# Changing a helical minibinder for an ArsR family regulator

The target was an ArsR family transcriptional regulator from Halobacteriales, possibly a single domain of the full protein.

Target sequence: MSDEDRRNEIVTLAVYPDTKDQWESAAQDDPDADSLSQLVRVAVNRYLRDRANGSSGEVSQEIHEQLTELNTQQEQLAQHLDGIKGQLTDVREAVTGEAVGPETEALADDIFEMLPSKKEAHTEPVISETADGVPAPEQGSIEWLSERLDVPRYQIQAALDHLQETTYAVSQTDDGRYYKEV

Starting minibinder, 73 residues: MTEKNKKFMENLDKIEEDISYIIQEIKENEDLSEETKKLLEQTFKDMLKDAKEAVKKQIKQNQEFLKKILKSQ

This is the structural model for those sequences.
Amino acid sequence: MSDEDRRNEIVTLAVYPDTKDQWESAAQDDPDADSLSQLVRVAVNRYLRDRANGSSGEVSQEIHEQLTELNTQQEQLAQHLDGIKGQLTDVREAVTGEAVGPETEALADDIFEMLPSKKEAHTEPVISETADGVPAPEQGSIEWLSERLDVPRYQIQAALDHLQETTYAVSQTDDGRYYKEV
Amino acid sequence: MTEKNKKFMENLDKIEEDISYIIQEIKENEDLSEETKKLLEQTFKDMLKDAKEAVKKQIKQNQEFLKKILKSQ
């Protein structure tokens, strides 16, 4: 073998780690590909051959678009799995009363900003009704907080318990409306 | 690709393990009604089913994309 038949030049590609792992895995699983380098060489040569035939531009563009979409979908899946883990933690903590997680702390901060002052809680409430004539939840109640934040009542209760355990600045009226001690 | 698919499967296994542990904690909670326990268990099972379907879809798409590239000679 002459030195001229040897692959002496290096091409470096910057890819996301997830994409690299996917390509390596595919090369290992496919009997037609022995390595990542071979997979890449076959794909590039295929692209150049198709381009020379006059139809390769559309096919190569579709492959590029699909690769980009695939990477985006993998990032979205990773975020989706992380979201599920957060939801599991929040439900467990709300049901069992275990230590507060970051989302419950963030919710507690949002609740604290929304709670009425002591003065507002002891002023005659403005009575409002839904479109059906049913009285709306009173300001500072768990129902009111749940509706305005679009969060289940059990998460509201966990965040309120956290606030009352970590501060003396939150109290409730005789009828269960929460307010800030200002 | 196999390495990334392994990472997704490992995350799915951890989620399933966490769900199993939480379901056991719920069953041992004497303050919860049996109806509430069943609702929570069903909620967790649905979450796991959705996660499994999402991972399977992604693995299948990864494999199909590679076959498309390799067969396009």

The site ran along a helical stretch of the target from V59 to T96, mixing hydrophobic side chains with glutamines and charged residues. It also took in the following loop and a second patch from P152 to D161. Every structure and binding outcome here came from computation, not experiment.

## Variant 1: N62R and L70M

Owing to N62R and L70M, both in the binder's second helix, predicted binding neither rose nor fell appreciably. Neither the starting design nor this variant could be placed reliably on the target, so there were no contacts to interpret. The starting design remained the current lead.

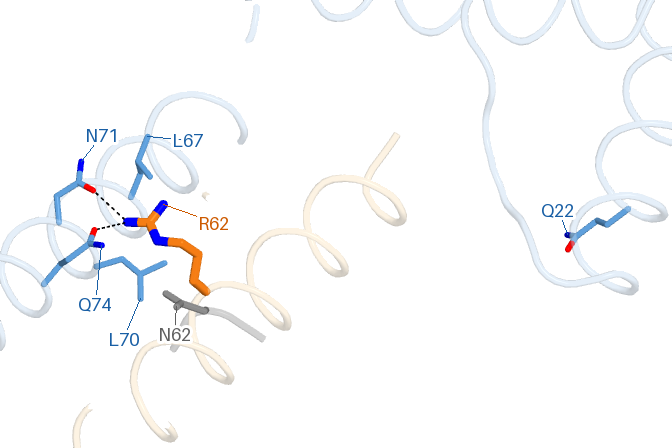
N62R near target L67, L70 and Q74, with the old side chain in gray, the new one in orange and target residues in blue. Throughout, dashed lines are the polar contacts of just the one model drawn; only those that persist from model to model count as bonds in the text.

## Variant 2: I22L and F65Y

With I22L and F65Y, the modelled complex seemed more tightly bound, and this variant became the current lead. A well-defined binding mode emerged: L22 in the binder's first helix rested against target L88 and R92, while Y65 in the second lay across target I63, Q66, L67 and L70. Tyrosine's ring and polar tip plausibly suited that mixed surface, though either change could have driven the gain.

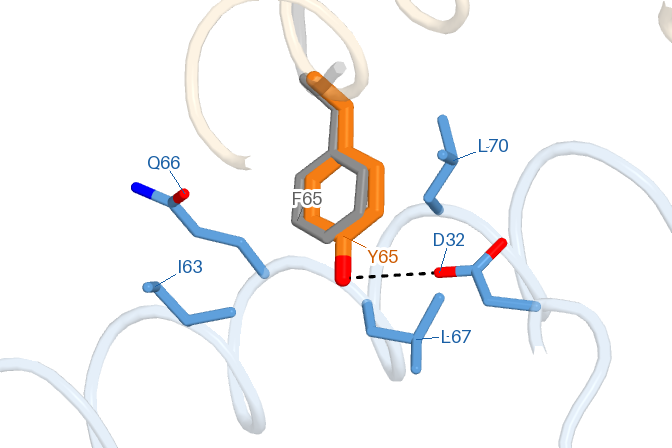
F65Y near target I63, Q66, L67 and L70, with the old binder laid onto the new pose.

## Variant 3: I19T, L22N, L32R and E35D

Binding was evaluated for I19T, L22N, L32R and E35D, which together hurt predicted affinity. In the current lead, binder I19 and L22 both covered target L88, loop residue L32 grazed target V95, and E35 leaned on target Q157. The variant had no reliable placement, perhaps because threonine and asparagine made poor partners for a greasy leucine.

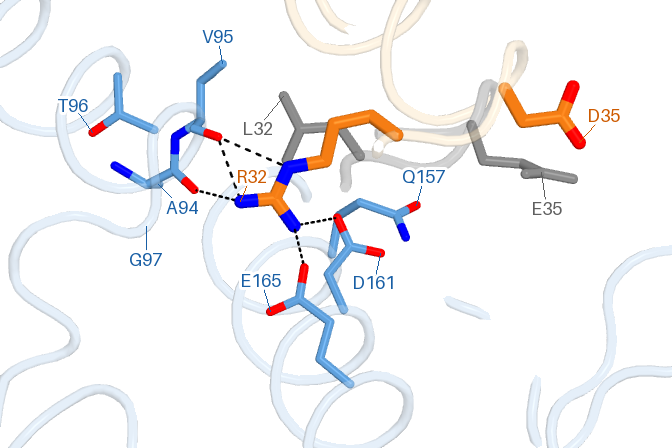
L32R and E35D with target V95, Q157 and D161.

## Variant 4: F8V, N11I and L22F

The first-helix set F8V, N11I and L22F was likely a setback for predicted binding. Binder F8 had sat against target Q74, L77 and A78, N11 had hydrogen-bonded to target K85, and L22 had met target L88 and R92. Isoleucine's side chain cannot make that hydrogen bond, a possible cost, but the variant's position was too uncertain to show what mattered.

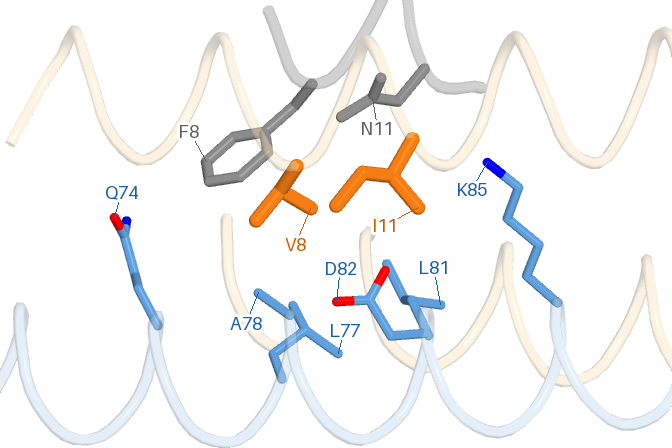
F8V and N11I beside target Q74, L77, L81 and K85.

## Variant 5: F8V, L22A and K68E

Owing to F8V, L22A and K68E, the complex was predicted to weaken, and it lost its defined arrangement. Two changes trimmed hydrophobic side chains facing target L77 and L88. The third reversed the charge of binder K68, which had formed a salt bridge with target E62 and a hydrogen bond to target Q66. Lost packing and charge repulsion could both have contributed.

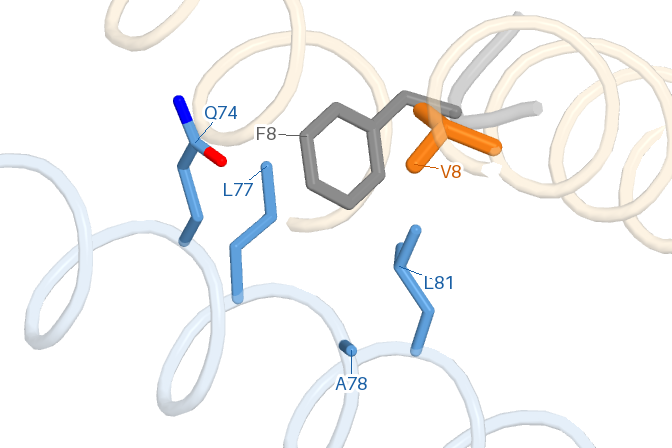
F8V near target Q74, L77 and A78, with the variant laid onto the earlier pose.

## Variant 6: F8S, S33Q, K68Y and Q73D

With F8S, S33Q, K68Y and Q73D, the modelled complex seemed more loosely bound. The binder gave up the F8 ring, the K68 charge and the loop serine that had hydrogen-bonded to target D161, while its terminal Q73 had no lasting partner to lose. No dependable structure emerged to separate these effects.

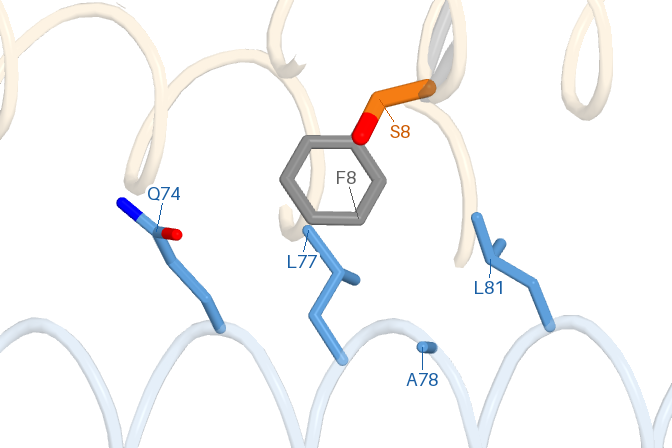
F8S near target Q74, L77 and L81, with the variant overlaid on the earlier pose.

## Variant 7: K4M, F8L and I19F

Binding was evaluated for K4M, F8L and I19F, which badly hurt predicted affinity. Methionine could not reproduce the hydrogen bond from binder K4 to target Q74, and the other changes reshaped side chains facing target L77 and L88. The binder no longer settled in one clear place, suggesting that hydrophobicity alone was not enough along this helix.

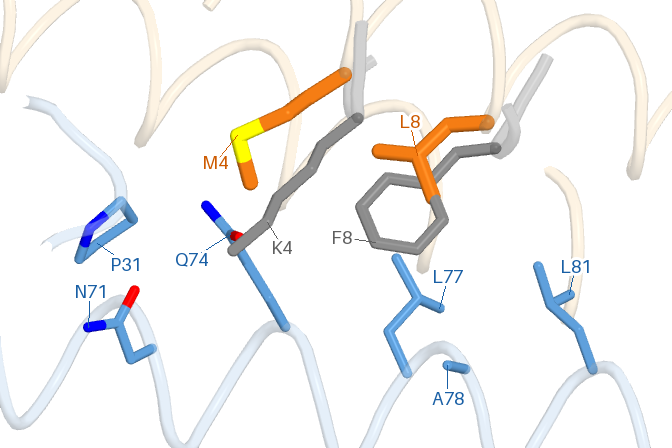
F8L and K4M near target N71, Q74 and L77, with the variant laid onto the earlier pose.

## Variant 8: I15L, L32F, Y65R and Q73H

Together, I15L, L32F, Y65R and Q73H were likely a major setback for predicted binding. Binder I15 had nestled among target L81, I84 and K85, and Y65 had covered the patch around target L67, whereas binder L32 and Q73 made little or no contact. Putting a charge against that largely hydrophobic patch may have been costly, although the variant could not be placed with confidence.

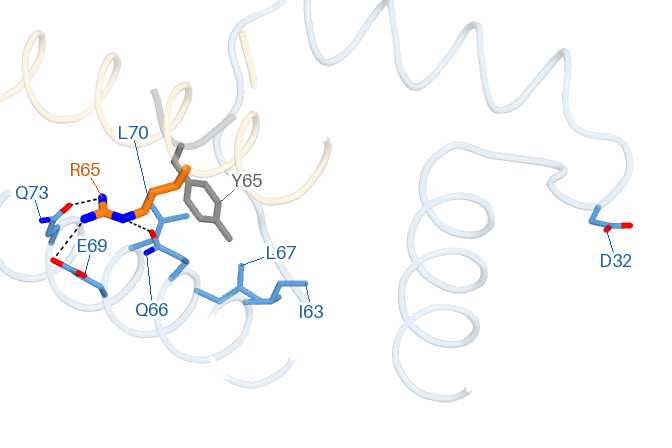
Y65R beside target I63, Q66, L67 and L70.

## Variant 9: K4T, Y21E, L32Y and S72L

Owing to K4T, Y21E, L32Y and S72L, the complex was predicted to strengthen, and all four joined I22L and F65Y in the current lead.

Three marginal contacts became substantial. Binder E21 formed a salt bridge with target R92, Y32 lay against target V95 and A99, and L72 met target V59 and I63. These matches of charge and hydrophobicity apparently outweighed the hydrogen bond lost at position 4, where threonine only brushed target Q74.

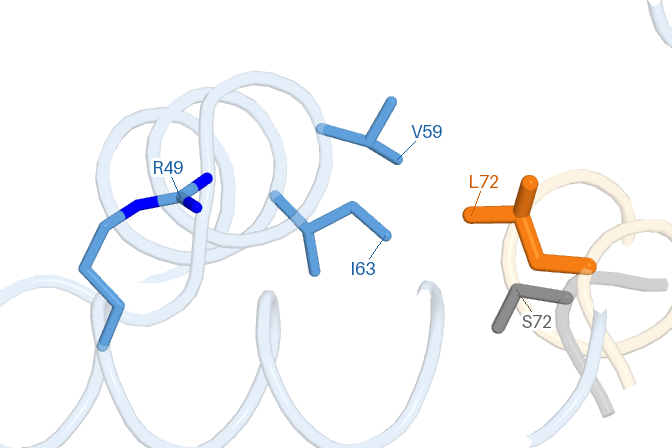
S72L beside target V59 and I63.

## Variant 10: L40M, T43H and Q58R

With L40M, T43H and Q58R, all in the second helix, the modelled complex seemed far more tightly bound, making this the current lead.

Binder M40 kept target Y154 and traded V91 for V95. Where T43 had only skimmed target Y154, H43 pressed against it and P152 and hydrogen-bonded to target Q87. R58 retained the packing on target Q73, Q74 and L77 and added a hydrogen bond to Q73. Binder N29 and Y32 also gained contact with target V95 and A158, respectively. Longer side chains probably helped span the site's two parts.

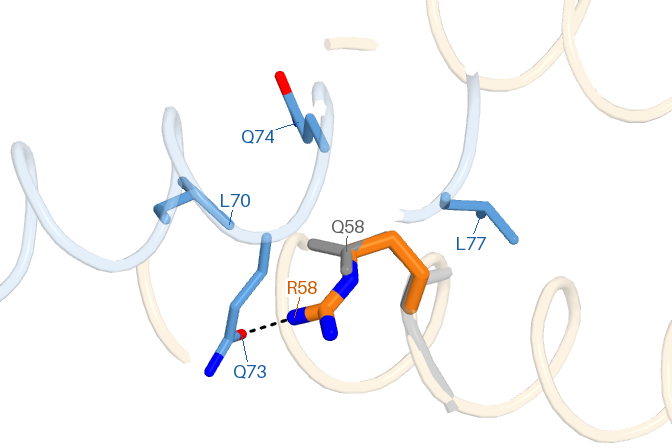
Q58R near target Q73, Q74 and L77, with the old binder laid onto the new pose.

## Variant 11: I15F, I26V, Y32R and L66I

Binding was evaluated for I15F, I26V, Y32R and L66I, which hurt predicted affinity. The binder shifted, and F15 met target I84 and L88, leaving L81 and K85. R32 exchanged packing on target V95 and A158 for hydrogen bonds to the backbone of A94 and G97. V26 settled against target V95, and position 66 moved from target Q22 to L70.

Despite other new contacts, the binder lost I19's packing on target L88 and the hydrogen bonds from N11 to target K85 and N29 to target V95. The shift seemingly cost more than it returned.

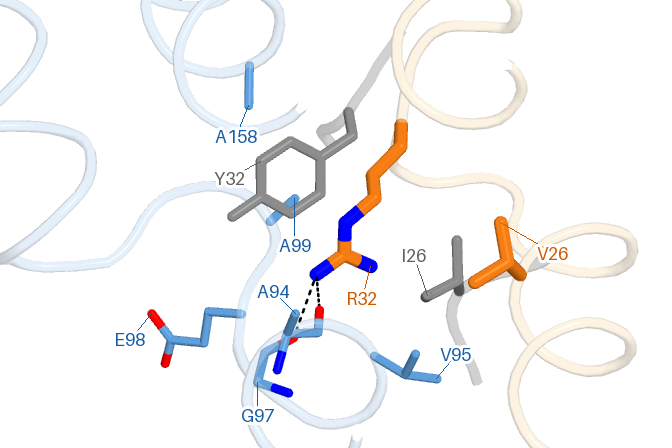
Y32R and I26V near target A94, V95, G97 and A99.

## Variant 12: E25M, M47L and I69V

The combination of E25M, M47L and I69V was likely an improvement in predicted binding, and it became the current lead. Binder M25 gave up a salt bridge with target R92 but still lay against that residue and reached V95. L47 kept target I84 while losing Q87, and V69 made a faint new contact with target I63. Elsewhere, binder L22 picked up target L88 and I15 lost target I84. Covering V95 may have helped, but these mixed contacts did not clearly explain the gain.

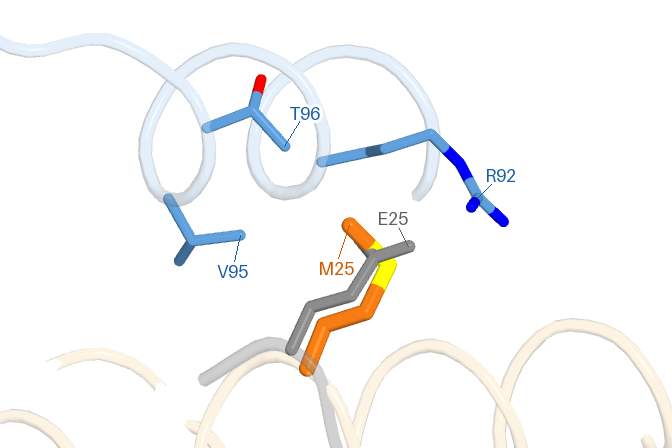
E25M beside target R92, V95 and T96.

## Variant 13: F8I, L39I, L47F and L72A

Owing to F8I, L39I, L47F and L72A, the complex was predicted to weaken sharply, and no trustworthy arrangement remained. All four binder positions had supplied packing: F8 around target L77, L39 on target R153, Y154 and Q157, L47 on target I84, and L72 on target V59 and I63. Altering their size or branching may have disturbed the fit in several places at once.

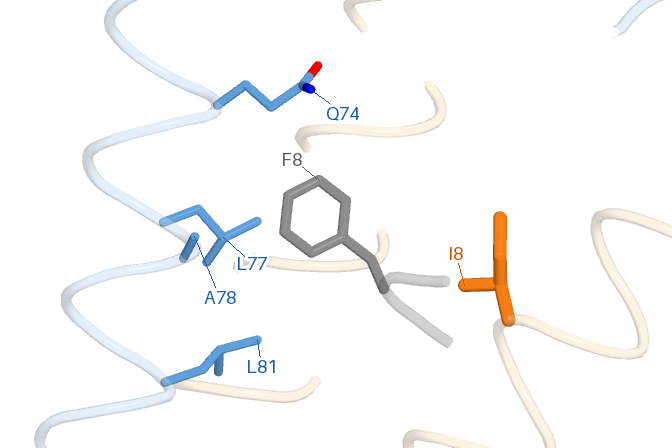
F8I near target Q74, L77 and L81, with the variant overlaid on the earlier pose.

## Variant 14: F8N and F44L

With F8N and F44L, the modelled complex seemed more tightly bound, and both changes entered the current lead. Binder N8 covered less surface than phenylalanine but kept target L77 and hydrogen-bonded to Q74. L44 retained target V91 while releasing Q87 and L88. As the binder shifted, Y32 left target V95 for A99 and a hydrogen bond to the A94 backbone, while L22 and M25 lost target V91 and R92, respectively.

Earlier replacements of F8, including polar serine, had always come with other changes, so they never showed that the ring was essential. Asparagine may have had suitable reach for target Q74, though its effect could not be separated from that of F44L.

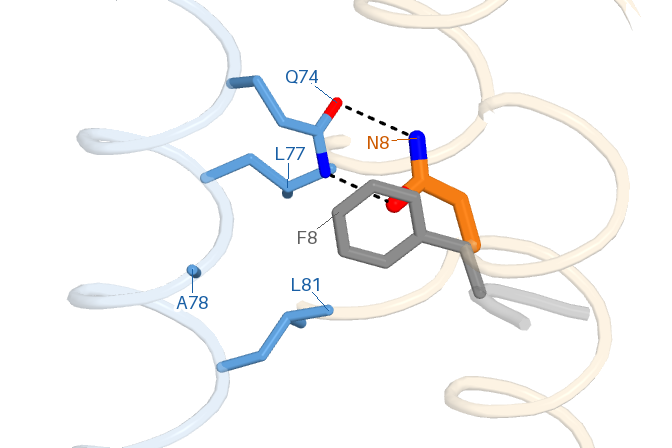
F8N beside target Q74, L77, A78 and L81.

## Variant 15: L22F and M25V

Binding was evaluated for L22F and M25V, which hurt predicted affinity. Both positions kept their partners, F22 on target L88 and R92 and V25 on target V95, so local contacts offered little explanation. Farther away, binder K68 gained contact with target Q66, but H43 lost its hydrogen bond to target Q87, a possible source of the decline.

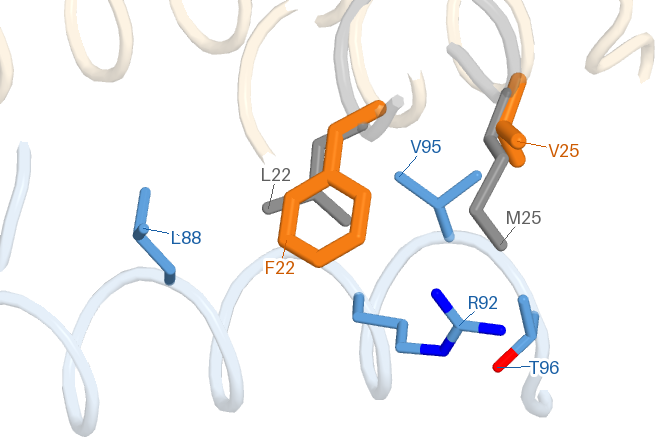
L22F and M25V near target L88, R92 and V95, with the old binder laid onto the new pose.

## Variant 16: I19L, L22V, L39K and L44F

The set I19L, L22V, L39K and L44F was likely a large setback for predicted binding. Binder L19, V22 and F44 all touched target L88, but K39 found no stable partner where leucine had met target R153, Y154 and Q157. Repulsion between the lysine and R153 was one plausible cause. The binder also shifted, gaining contacts through M1 and N8 while M25 lost target V95 and Y32 lost its hydrogen bond to target A94 and its packing on A99.

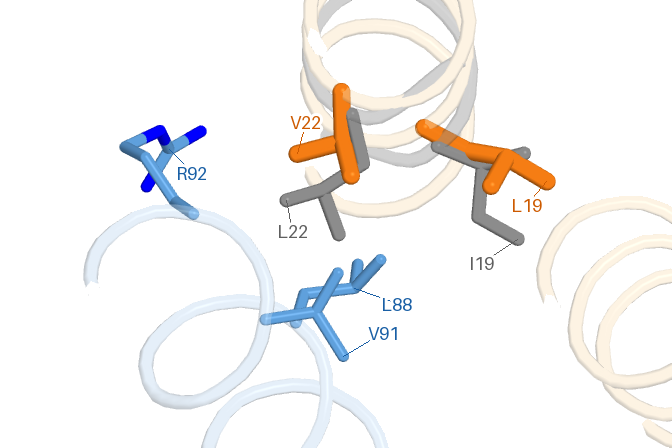
L22V and I19L near target L88, V91 and R92, with the old binder overlaid on the new pose.

## The final design

The best design overall was variant 14, with a confidently modelled interface and far better predicted binding than the start. It carried K4T, F8N, Y21E, I22L, E25M, L32Y, L40M, T43H, F44L, M47L, Q58R, F65Y, I69V and S72L.

Final sequence: MTETNKKNMENLDKIEEDISELIQMIKENEDYSEETKKLMEQHLKDLLKDAKEAVKKRIKQNQEYLKKVLKLQ

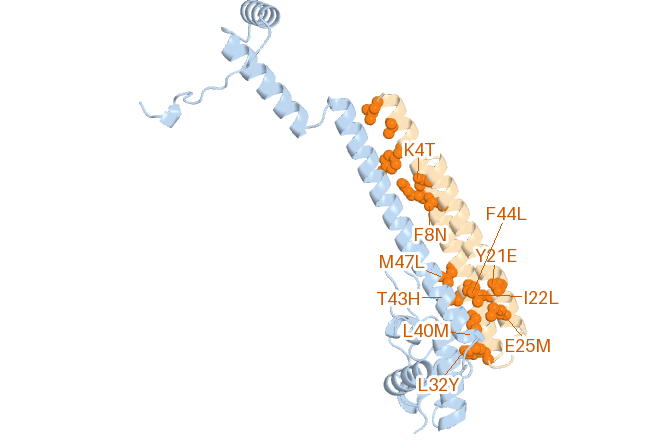
The whole final complex, with the target in pale blue, the binder in pale orange and side chains that differ from the start as orange spheres.

## What this target wants from a binder

The predictions favored an aliphatic strip along the target's helix: binder I15 on target L81, L47 on I84, I19 and L22 on L88, L44 on V91, and M25 on V95. Binder Y65 and L72 extended the interface toward target L70 and E62. At the second patch, binder L39 supplied packing, while Y32, M40 and H43 had the reach to touch both parts of the site.

Around that core, the predictions favored matched polar partners. Binder E21 offered an acid to target R92, and hydrogen bonds ran from binder N8 to target Q74, N11 to K85, H43 to Q87, D50 to H80, R58 to Q73, and S33 and T36 to D161.

They disfavored variants that replaced binder I15, I19, L22 or L39, or put a positive charge at position 32, 39 or 65. Because every change came in a group, these are tendencies rather than verdicts on single residues. Overall, the predictions favored well-fitted hydrophobic side chains with polar partners beside them over simply adding aromatic bulk.